Researcher: This site mixes greasy side chains with charges of both signs, so a binder must cover the former without stranding the latter. The target is a YlmC/YmxH family sporulation protein from Alkalibaculum, possibly just one domain, and the binder is a nanobody.

Target: MRFGELRDREIINIETGEKLGTFGNCELDIDISTGQIISIIVIEGAGSFFSFLGKQEESKTVIPWENIKKIGKDTIMVCI

Starting nanobody: EVQLVESGGGLVQAGGSLRLSCVASGIISDDNILAWYRQPPGNERDWVATIYREDEVDADSVKGRFTVSRDNAKNTLYLQMNSLEPEDTATYYCWDKNRKIWGQGTLVTVSS

Predicted starting complex, target first:
């Protein structure tokens, strides 16, 4: 599976029921020396029209890779 | 107000199967995050499985033996329990994470 295939999947915190965003709007924190993925960084407000104009603060939610419970067909289910 | 009602519990021999139902008095849609929990006698309530849309995740203790599913037309959540063990004995509860409501529970007893 390639990461681009996950672009539209919705990230869900199964502990709270909160919908955190889509994978396509996230960044990955990668340890370049090992190639391991450290975390998913969910950036709220990134790529929006208002962010483009500088009118909205971006916020970041860091999801350690080990907190992923399942990568499903439509979702990425995390526990944070 | 929406209520959740579990049914299908009972006494079953080890290695047997049961199917639990949880019927909601209101609409259950694909946007609802629904879960099963269980409370063994004298213990705290433990998470069993969660379903959202077509994706589900199970606790390690039940992985491969239990299957959660839903029928939105019937406003019903299901738990198919196979290969039951005595340690599966508990009161089983459904939980709607969006509405933050619990059902009243249905008792499952697995005899050796």
């Amino acid at each position: 599976m390639r990461f681009g295939e996950l672009r539209d999947r919705e990230i869900i915190n199964i502990e709270t029921g909160e919908k955190l965003g889509t994978f396509g709007n996230c960044e990955l924190d990668i340890d370049i020396s090992t190639g391991q993925i450290i975390s998913i960084i969910v950036i709220e407000g990134a790529g929006s029209f208002f962010s483009f104009l500088g009118k909205q603060e971006e916020s970041k939610t860091v999801i350690p890779w080990e907190n992923i419970k399942k990568i499903g067909k439509d979702t990425i289910m995390v526990c944070i | 107000e929406v209520q959740l009602v579990e049914s299908g519990g009972g006494l079953v021999q080890a290695g047997g199967s049961l199917r639990l139902s949880c019927v909601a008095s209101g609409i259950i849609s694909d946007d609802n995050i629904l879960a099963w929990y269980r409370q063994p006698p004298g213990n705290e309530r433990d998470w069993v499985a969660t379903i959202y849309r077509e994706d589900e995740v199970d606790a390690d203790s039940v992985k491969g033996r239990f299957t959660v599913s839903r029928d939105n037309a019937k406003n019903t959540l299901y738990l198919q329990m196979n290969s039951l063990e005595p340690e599966d004995t508990a009161t089983y509860y459904c939980w709607d994470k969006n509405r933050k409501i619990w059902g009243q529970g249905t008792l499952v007893t697995v005899s050796s």

Modeller: Numbering runs sequentially along each chain, with no antibody scheme, and every substitution is in the nanobody. The structures, and all gains or losses in binding, are computed rather than measured.

Researcher: The first mutant combines Ile33 to Met in CDR1 with Asp55 to Asn in CDR2. Ile33 rests on target Gly17, while Asp55 hydrogen-bonds to the target's backbone from Lys73 to Thr75. Would you expect a looser hold?

Modeller: Yes, it is predicted to loosen, with no reliable binding pose. Asn may suit those backbone NH groups less well than a carboxylate does, though Met could also be responsible.

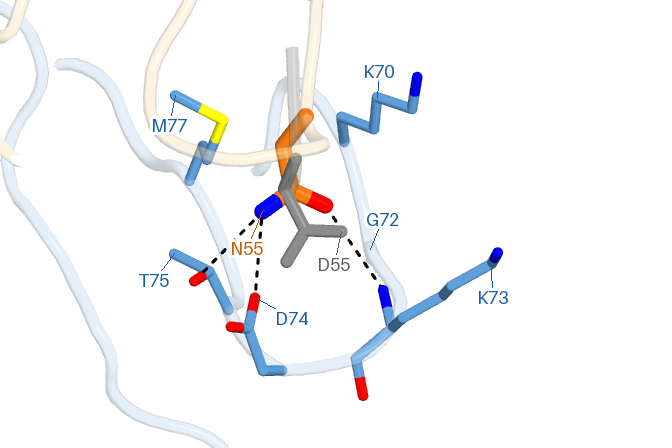
Asp55 to Asn beside target Gly72 through Thr75, with the old side chain gray, the new one orange and target residues blue. Here and below, any dashes link polar atoms that lie close in one sampled model; some don't hold up in repeat predictions, and the text doesn't count them.

Researcher: Back on the starting design, would Ile33 to Asp with Arg53 to Ser hurt? Besides Ile33's contact with target Gly17, this involves CDR2 Arg53's salt bridge to target Glu10.

Modeller: Yes, it's predicted to hurt, and the placement becomes uncertain. Putting a charge at a nonpolar contact while removing an ion pair could cost on both sides.

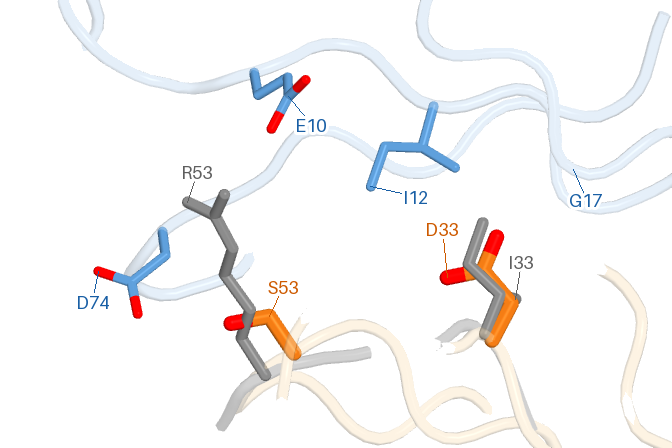
Arg53 to Ser and Ile33 to Asp, overlaid on the earlier pose near target Glu10, Ile12 and Gly17.

Researcher: In CDR2, Glu54 pairs with target Lys73 but lies near target Asp74, and Asp58 has no lasting contact. What's the verdict on Glu54 to Gln with Asp58 to Glu?

Modeller: Favorable: stronger predicted binding, so this becomes the working design. Gln54 gives up the salt bridge but hydrogen-bonds to target Asp74, probably relieving repulsion between two acids. Glu58 makes no consistent contact, although its contribution isn't tested separately.

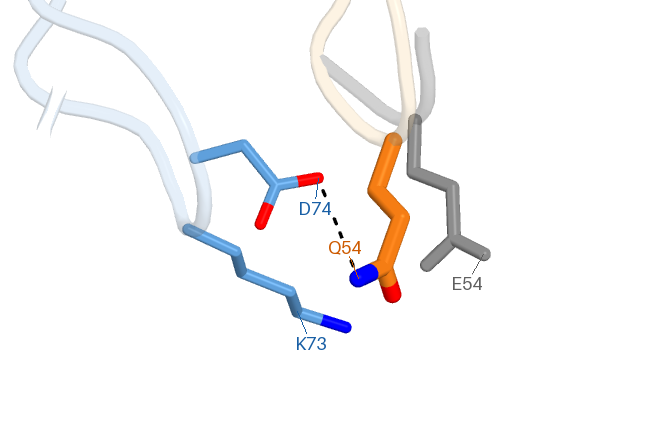
Glu54 to Gln beside target Lys73 and Asp74.

Researcher: Tyr52 in CDR2 covers target Ile12 and Thr75 and hydrogen-bonds to target Glu10 and Lys19. Asp55 holds the target's Lys73 loop. Does Tyr52 to Asp with Asp55 to Tyr compromise recognition?

Modeller: Yes, severely in the prediction, which finds no convincing pose. The swap plausibly puts an acid near target Glu10 and a bulky ring where a compact hydrogen-bond acceptor fits.

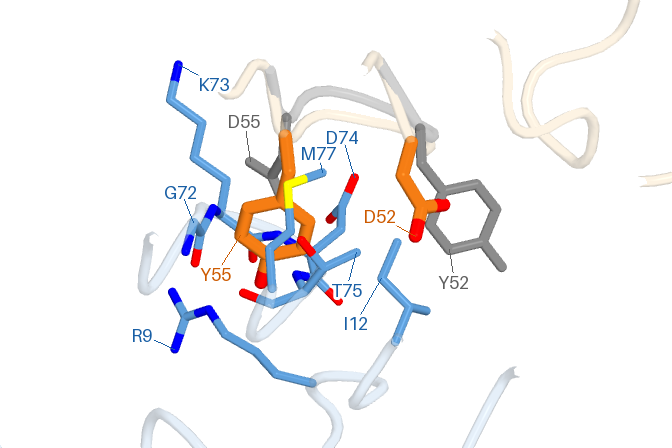
Asp55 to Tyr and Tyr52 to Asp, overlaid on the earlier pose near target Ile12 and Gly72 through Thr75.

Researcher: Asp31 in CDR1 only grazes target Lys19, Thr50 in CDR2 grazes target Ile14, and Tyr52 covers target Ile12. True or false: Asp31 to Glu, Thr50 to Lys and Tyr52 to Val together strengthen binding.

Modeller: False; predicted binding is essentially unchanged, and the working design stays. Val52 keeps only the contact with target Ile12. However, Glu31 pairs with target Lys19, and Lys50 reaches the target's Glu15 and Ile14 backbone, which may offset losing the ring.

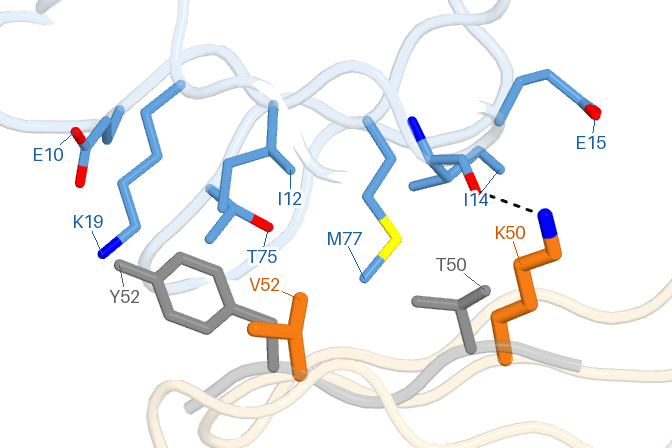
Tyr52 to Val and Thr50 to Lys near target Ile12, Ile14 and Glu15.

Researcher: Would you expect Thr50 to Trp with Tyr52 to Thr, at those same contacts with target Ile14 and Ile12, to loosen the hold?

Modeller: Yes, the modelled hold loosens, and no dependable pose emerges. Thr resembles Val in size but is more polar, and Trp may crowd the site without supplying a compensating salt bridge.

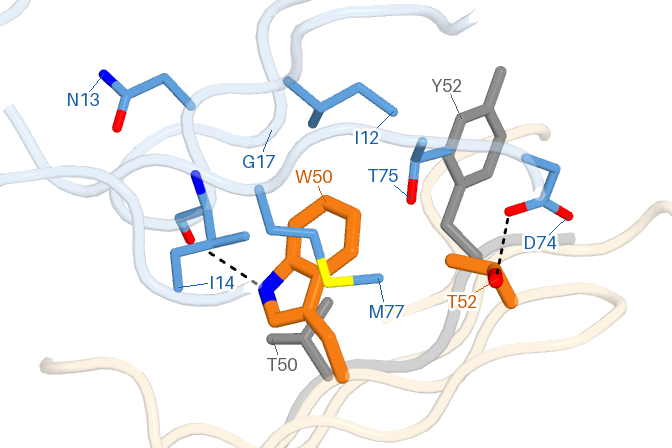
Tyr52 to Thr and Thr50 to Trp near target Ile12, Ile14 and Thr75.

Researcher: Gln54 bonds to target Asp74, Asp55 grips the same loop, and CDR3 Asn98 has no regular partner. Would Gln54 to Lys, Asp55 to Trp and Asn98 to Tyr hurt?

Modeller: Yes, they're predicted to hurt badly, leaving the pose unresolved. I suspect Trp55, which cannot accept hydrogen bonds as Asp does, but the three effects can't be separated.

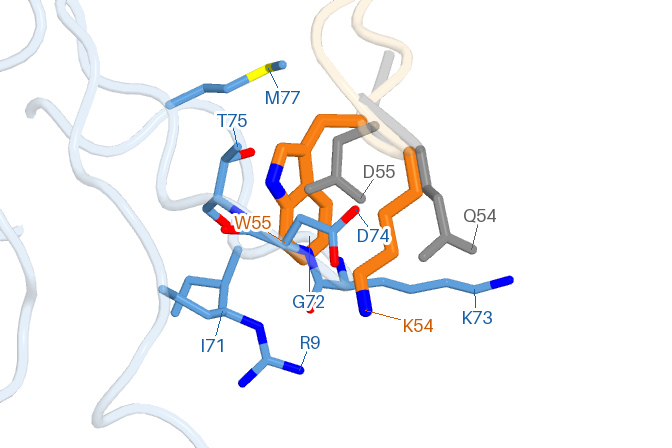
Asp55 to Trp and Gln54 to Lys, overlaid on the earlier pose near target Gly72 through Thr75.

Researcher: Arg53 pairs with target Glu10 and leans on target Asp74. Glu56 in CDR2 bonds through its backbone to target Lys70. What's the verdict on Arg53 to His with Glu56 to Phe?

Modeller: Indifferent: no real predicted change, so neither is kept. His53 loses the salt bridge but still touches target Asp74, suggesting the ion pair is dispensable here. Phe56 retains the backbone bond, which needs no particular side chain.

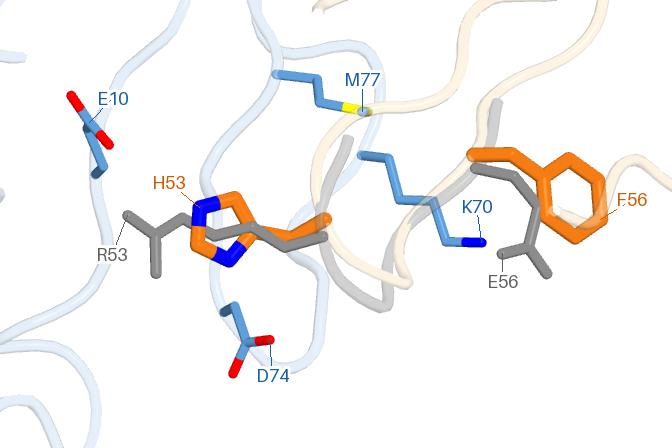
Arg53 to His and Glu56 to Phe near target Glu10, Lys70 and Asp74.

Researcher: Ile33 now touches target Gly17 and Lys19, Thr50 brushes target Ile14, and Glu56 bonds to target Lys70. Do Ile33 to Pro, Thr50 to Ile and Glu56 to Gln compromise recognition?

Modeller: No, predicted recognition is about the same, and the working design stands. Pro33 meets target Ile12 and Lys19, Ile50 sits against target Ile14, and Gln56 keeps the backbone bond. Binder Lys97 loses its bond to the target's Ile14 backbone, perhaps cancelling any gain.

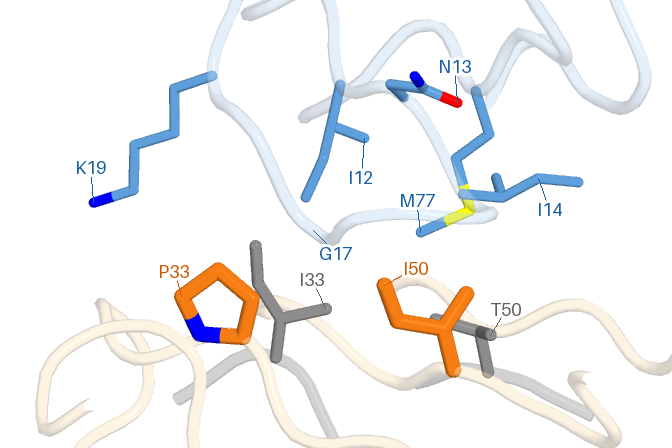
Ile33 to Pro and Thr50 to Ile near target Ile12, Ile14 and Lys19.

Researcher: Asp55 binds the target's loop backbone, and CDR2 Val57 nestles against target Ile14, Lys70 and Met77. True or false: Asp55 to Asn with Val57 to Thr strengthens binding.

Modeller: False; predicted binding gets much weaker, with no trustworthy pose. Both substitutions nearly preserve shape, which points to chemistry: a lost charge at 55, a hydroxyl in a greasy spot at 57, or both.

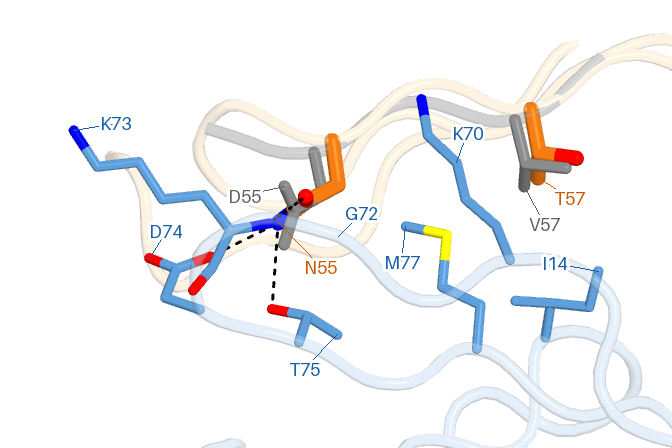
Asp55 to Asn and Val57 to Thr near target Ile14, Lys73, Thr75 and Met77.

Researcher: Would you expect Tyr52 to Gly with Val57 to Ala to loosen the hold? Between them, the originals cover target Ile12, Ile14, Thr75 and Met77.

Modeller: Yes, the predicted hold loosens greatly, and the nanobody has no settled position. Shrinking both side chains probably leaves too much of that nonpolar surface uncovered.

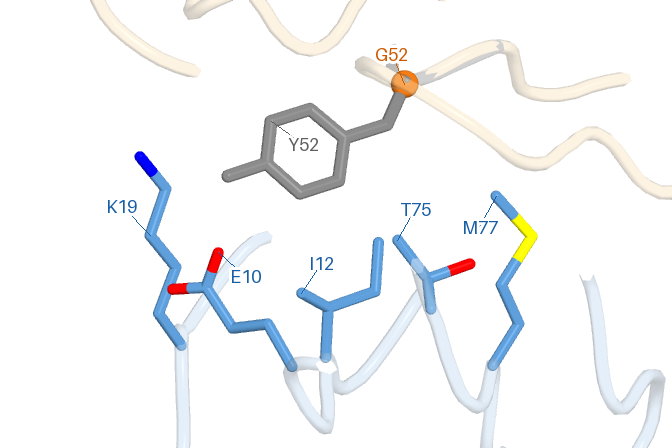
Tyr52 to Gly, overlaid on the earlier pose near target Glu10, Ile12 and Thr75.

Researcher: Ile33 and Tyr52 both touch target Lys19, along with target Gly17 and Ile12 respectively. Would Ile33 to Gly with Tyr52 to Lys hurt?

Modeller: Yes, it's predicted to hurt, and the docking is unclear. Lys52 could be repelled by target Lys19, while Gly33 offers no side chain and may make CDR1 floppier.

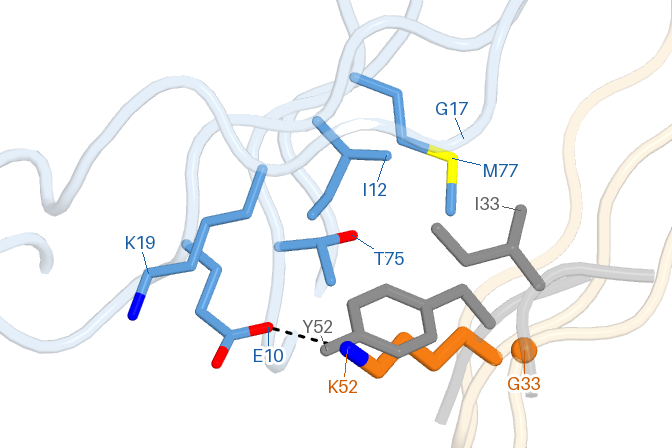
Tyr52 to Lys and Ile33 to Gly near target Ile12, Gly17 and Lys19.

Researcher: Arg53 pairs with target Glu10, while CDR3 Lys97 bonds to the target's Ile14 backbone and touches its Gly17. What's the verdict on Arg53 to Lys with Lys97 to Met?

Modeller: Favorable: binding is predicted to strengthen, making this the working design. Lys53 preserves the salt bridge, and Met97 trades the hydrogen bond for packing against target Ile14 and Gly17. An uncharged chain may be easier to bury there, but either substitution could contribute.

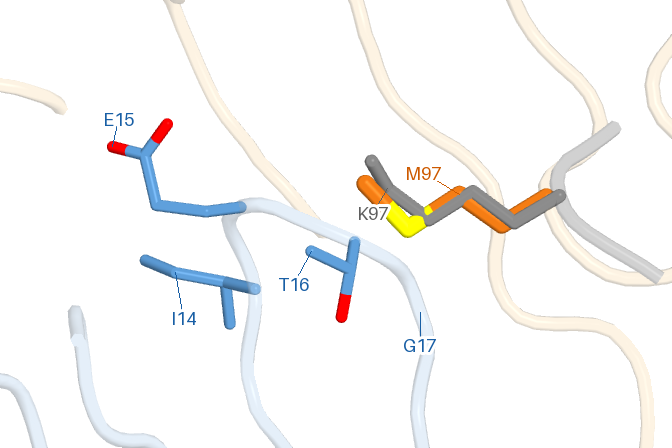
Lys97 to Met beside target Ile14 through Gly17.

Researcher: Tyr52 hydrogen-bonds to target Glu10, Asp55 to the target's Lys73 loop, and Glu56 to target Lys70. Do Tyr52 to Phe, Asp55 to Gln and Glu56 to Leu compromise recognition?

Modeller: Yes, predicted recognition falls sharply, without a credible pose. Phe lacks the hydroxyl, but position 52 tolerates Val in another setting, and position 56 accepts Phe. That makes Gln55 the likeliest cause.

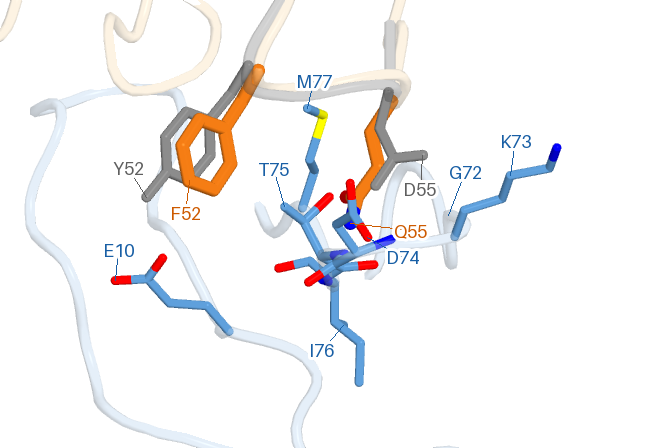
Asp55 to Gln and Tyr52 to Phe, overlaid on the earlier pose near target Glu10 and Gly72 through Thr75.

Researcher: Thr50 now sits against target Ile14, and Tyr52 against target Glu10, Ile12 and Thr75. True or false: Thr50 to Glu with Tyr52 to Met strengthens binding.

Modeller: False; predicted binding gets far weaker. Glu50 still touches target Ile14, and Met52 contacts target Ile12, Thr75 and Met77, but the bond to target Glu10 disappears. An acid at 50 may also be unwelcome near target Glu15, which Lys50 can pair with.

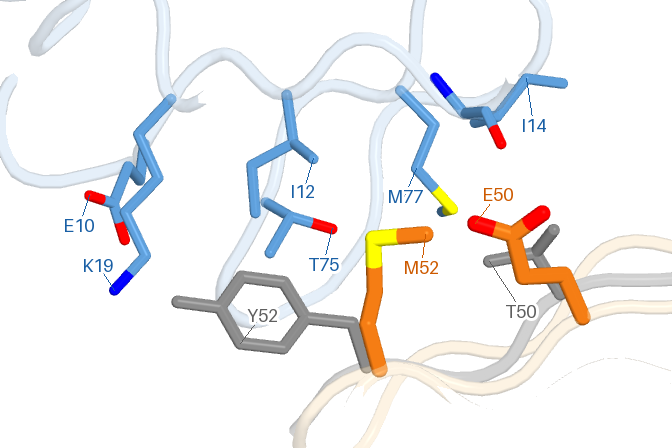
Tyr52 to Met and Thr50 to Glu near target Glu10, Ile12, Ile14 and Met77.

Researcher: Ile33 contacts target Ile12 and Gly17, Glu56 bonds to target Lys70, and Asn98 skims target Lys19. Would you expect Ile33 to Ala, Glu56 to Ser and Asn98 to Asp to loosen the hold?

Modeller: No, they're predicted to tighten it, and all three are kept. Asp98 forms a salt bridge with target Lys19, Ser56 keeps the backbone bond, and Ala33 makes only light contact. Binder framework residues Tyr37 and Trp47 now reach target Glu15. The new ion pair and a closer approach could both help, though neither is isolated.

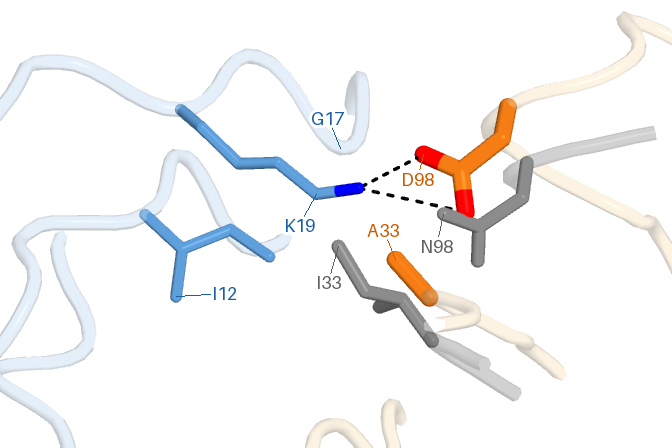
Ile33 to Ala and Asn98 to Asp near target Ile12, Gly17 and Lys19.

Researcher: Which design is best overall, and what does this target want?

Modeller: That last mutant, with Ala33, Lys53, Gln54, Ser56, Glu58, Met97 and Asp98. It is predicted to bind far better than the start, with moderate confidence in the interface.

Final nanobody: EVQLVESGGGLVQAGGSLRLSCVASGIISDDNALAWYRQPPGNERDWVATIYKQDSVEADSVKGRFTVSRDNAKNTLYLQMNSLEPEDTATYYCWDMDRKIWGQGTLVTVSS

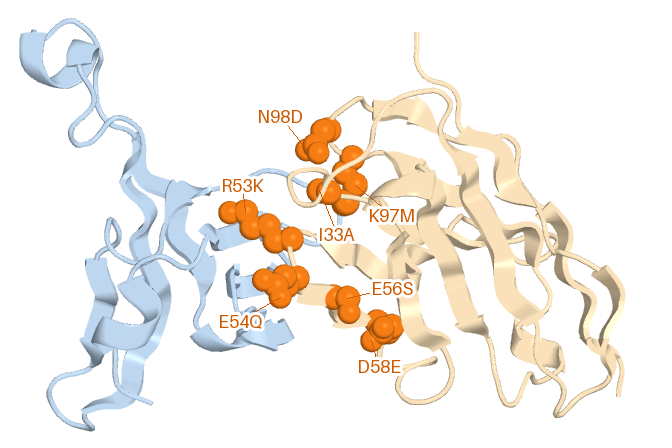
The final complex, with the target pale blue, the binder pale orange and side chains that differ from the start as orange spheres.

Modeller: The predictions favor an interface carried by CDR2. Keep Asp55 against the target's Lys73 to Thr75 backbone: every mutant replacing it fares worse, though none changes it alone. Tyr52 and Val57 cover the target's nonpolar patch of Ile12, Ile14 and Met77, with the Tyr hydroxyl reaching target Glu10.

Around that core, the favored combination has a neutral amide at 54 facing target Asp74, Lys53 facing target Glu10, an acid at 98 facing target Lys19, and nonpolar Met97 over target Gly17. Position 56 works through its backbone and accepts varied side chains, while Ala or Pro can serve at 33. The predictions caution against neutralizing or enlarging Asp55, placing a charge at 52, putting Trp or an acid at 50, and making 57 smaller or more polar.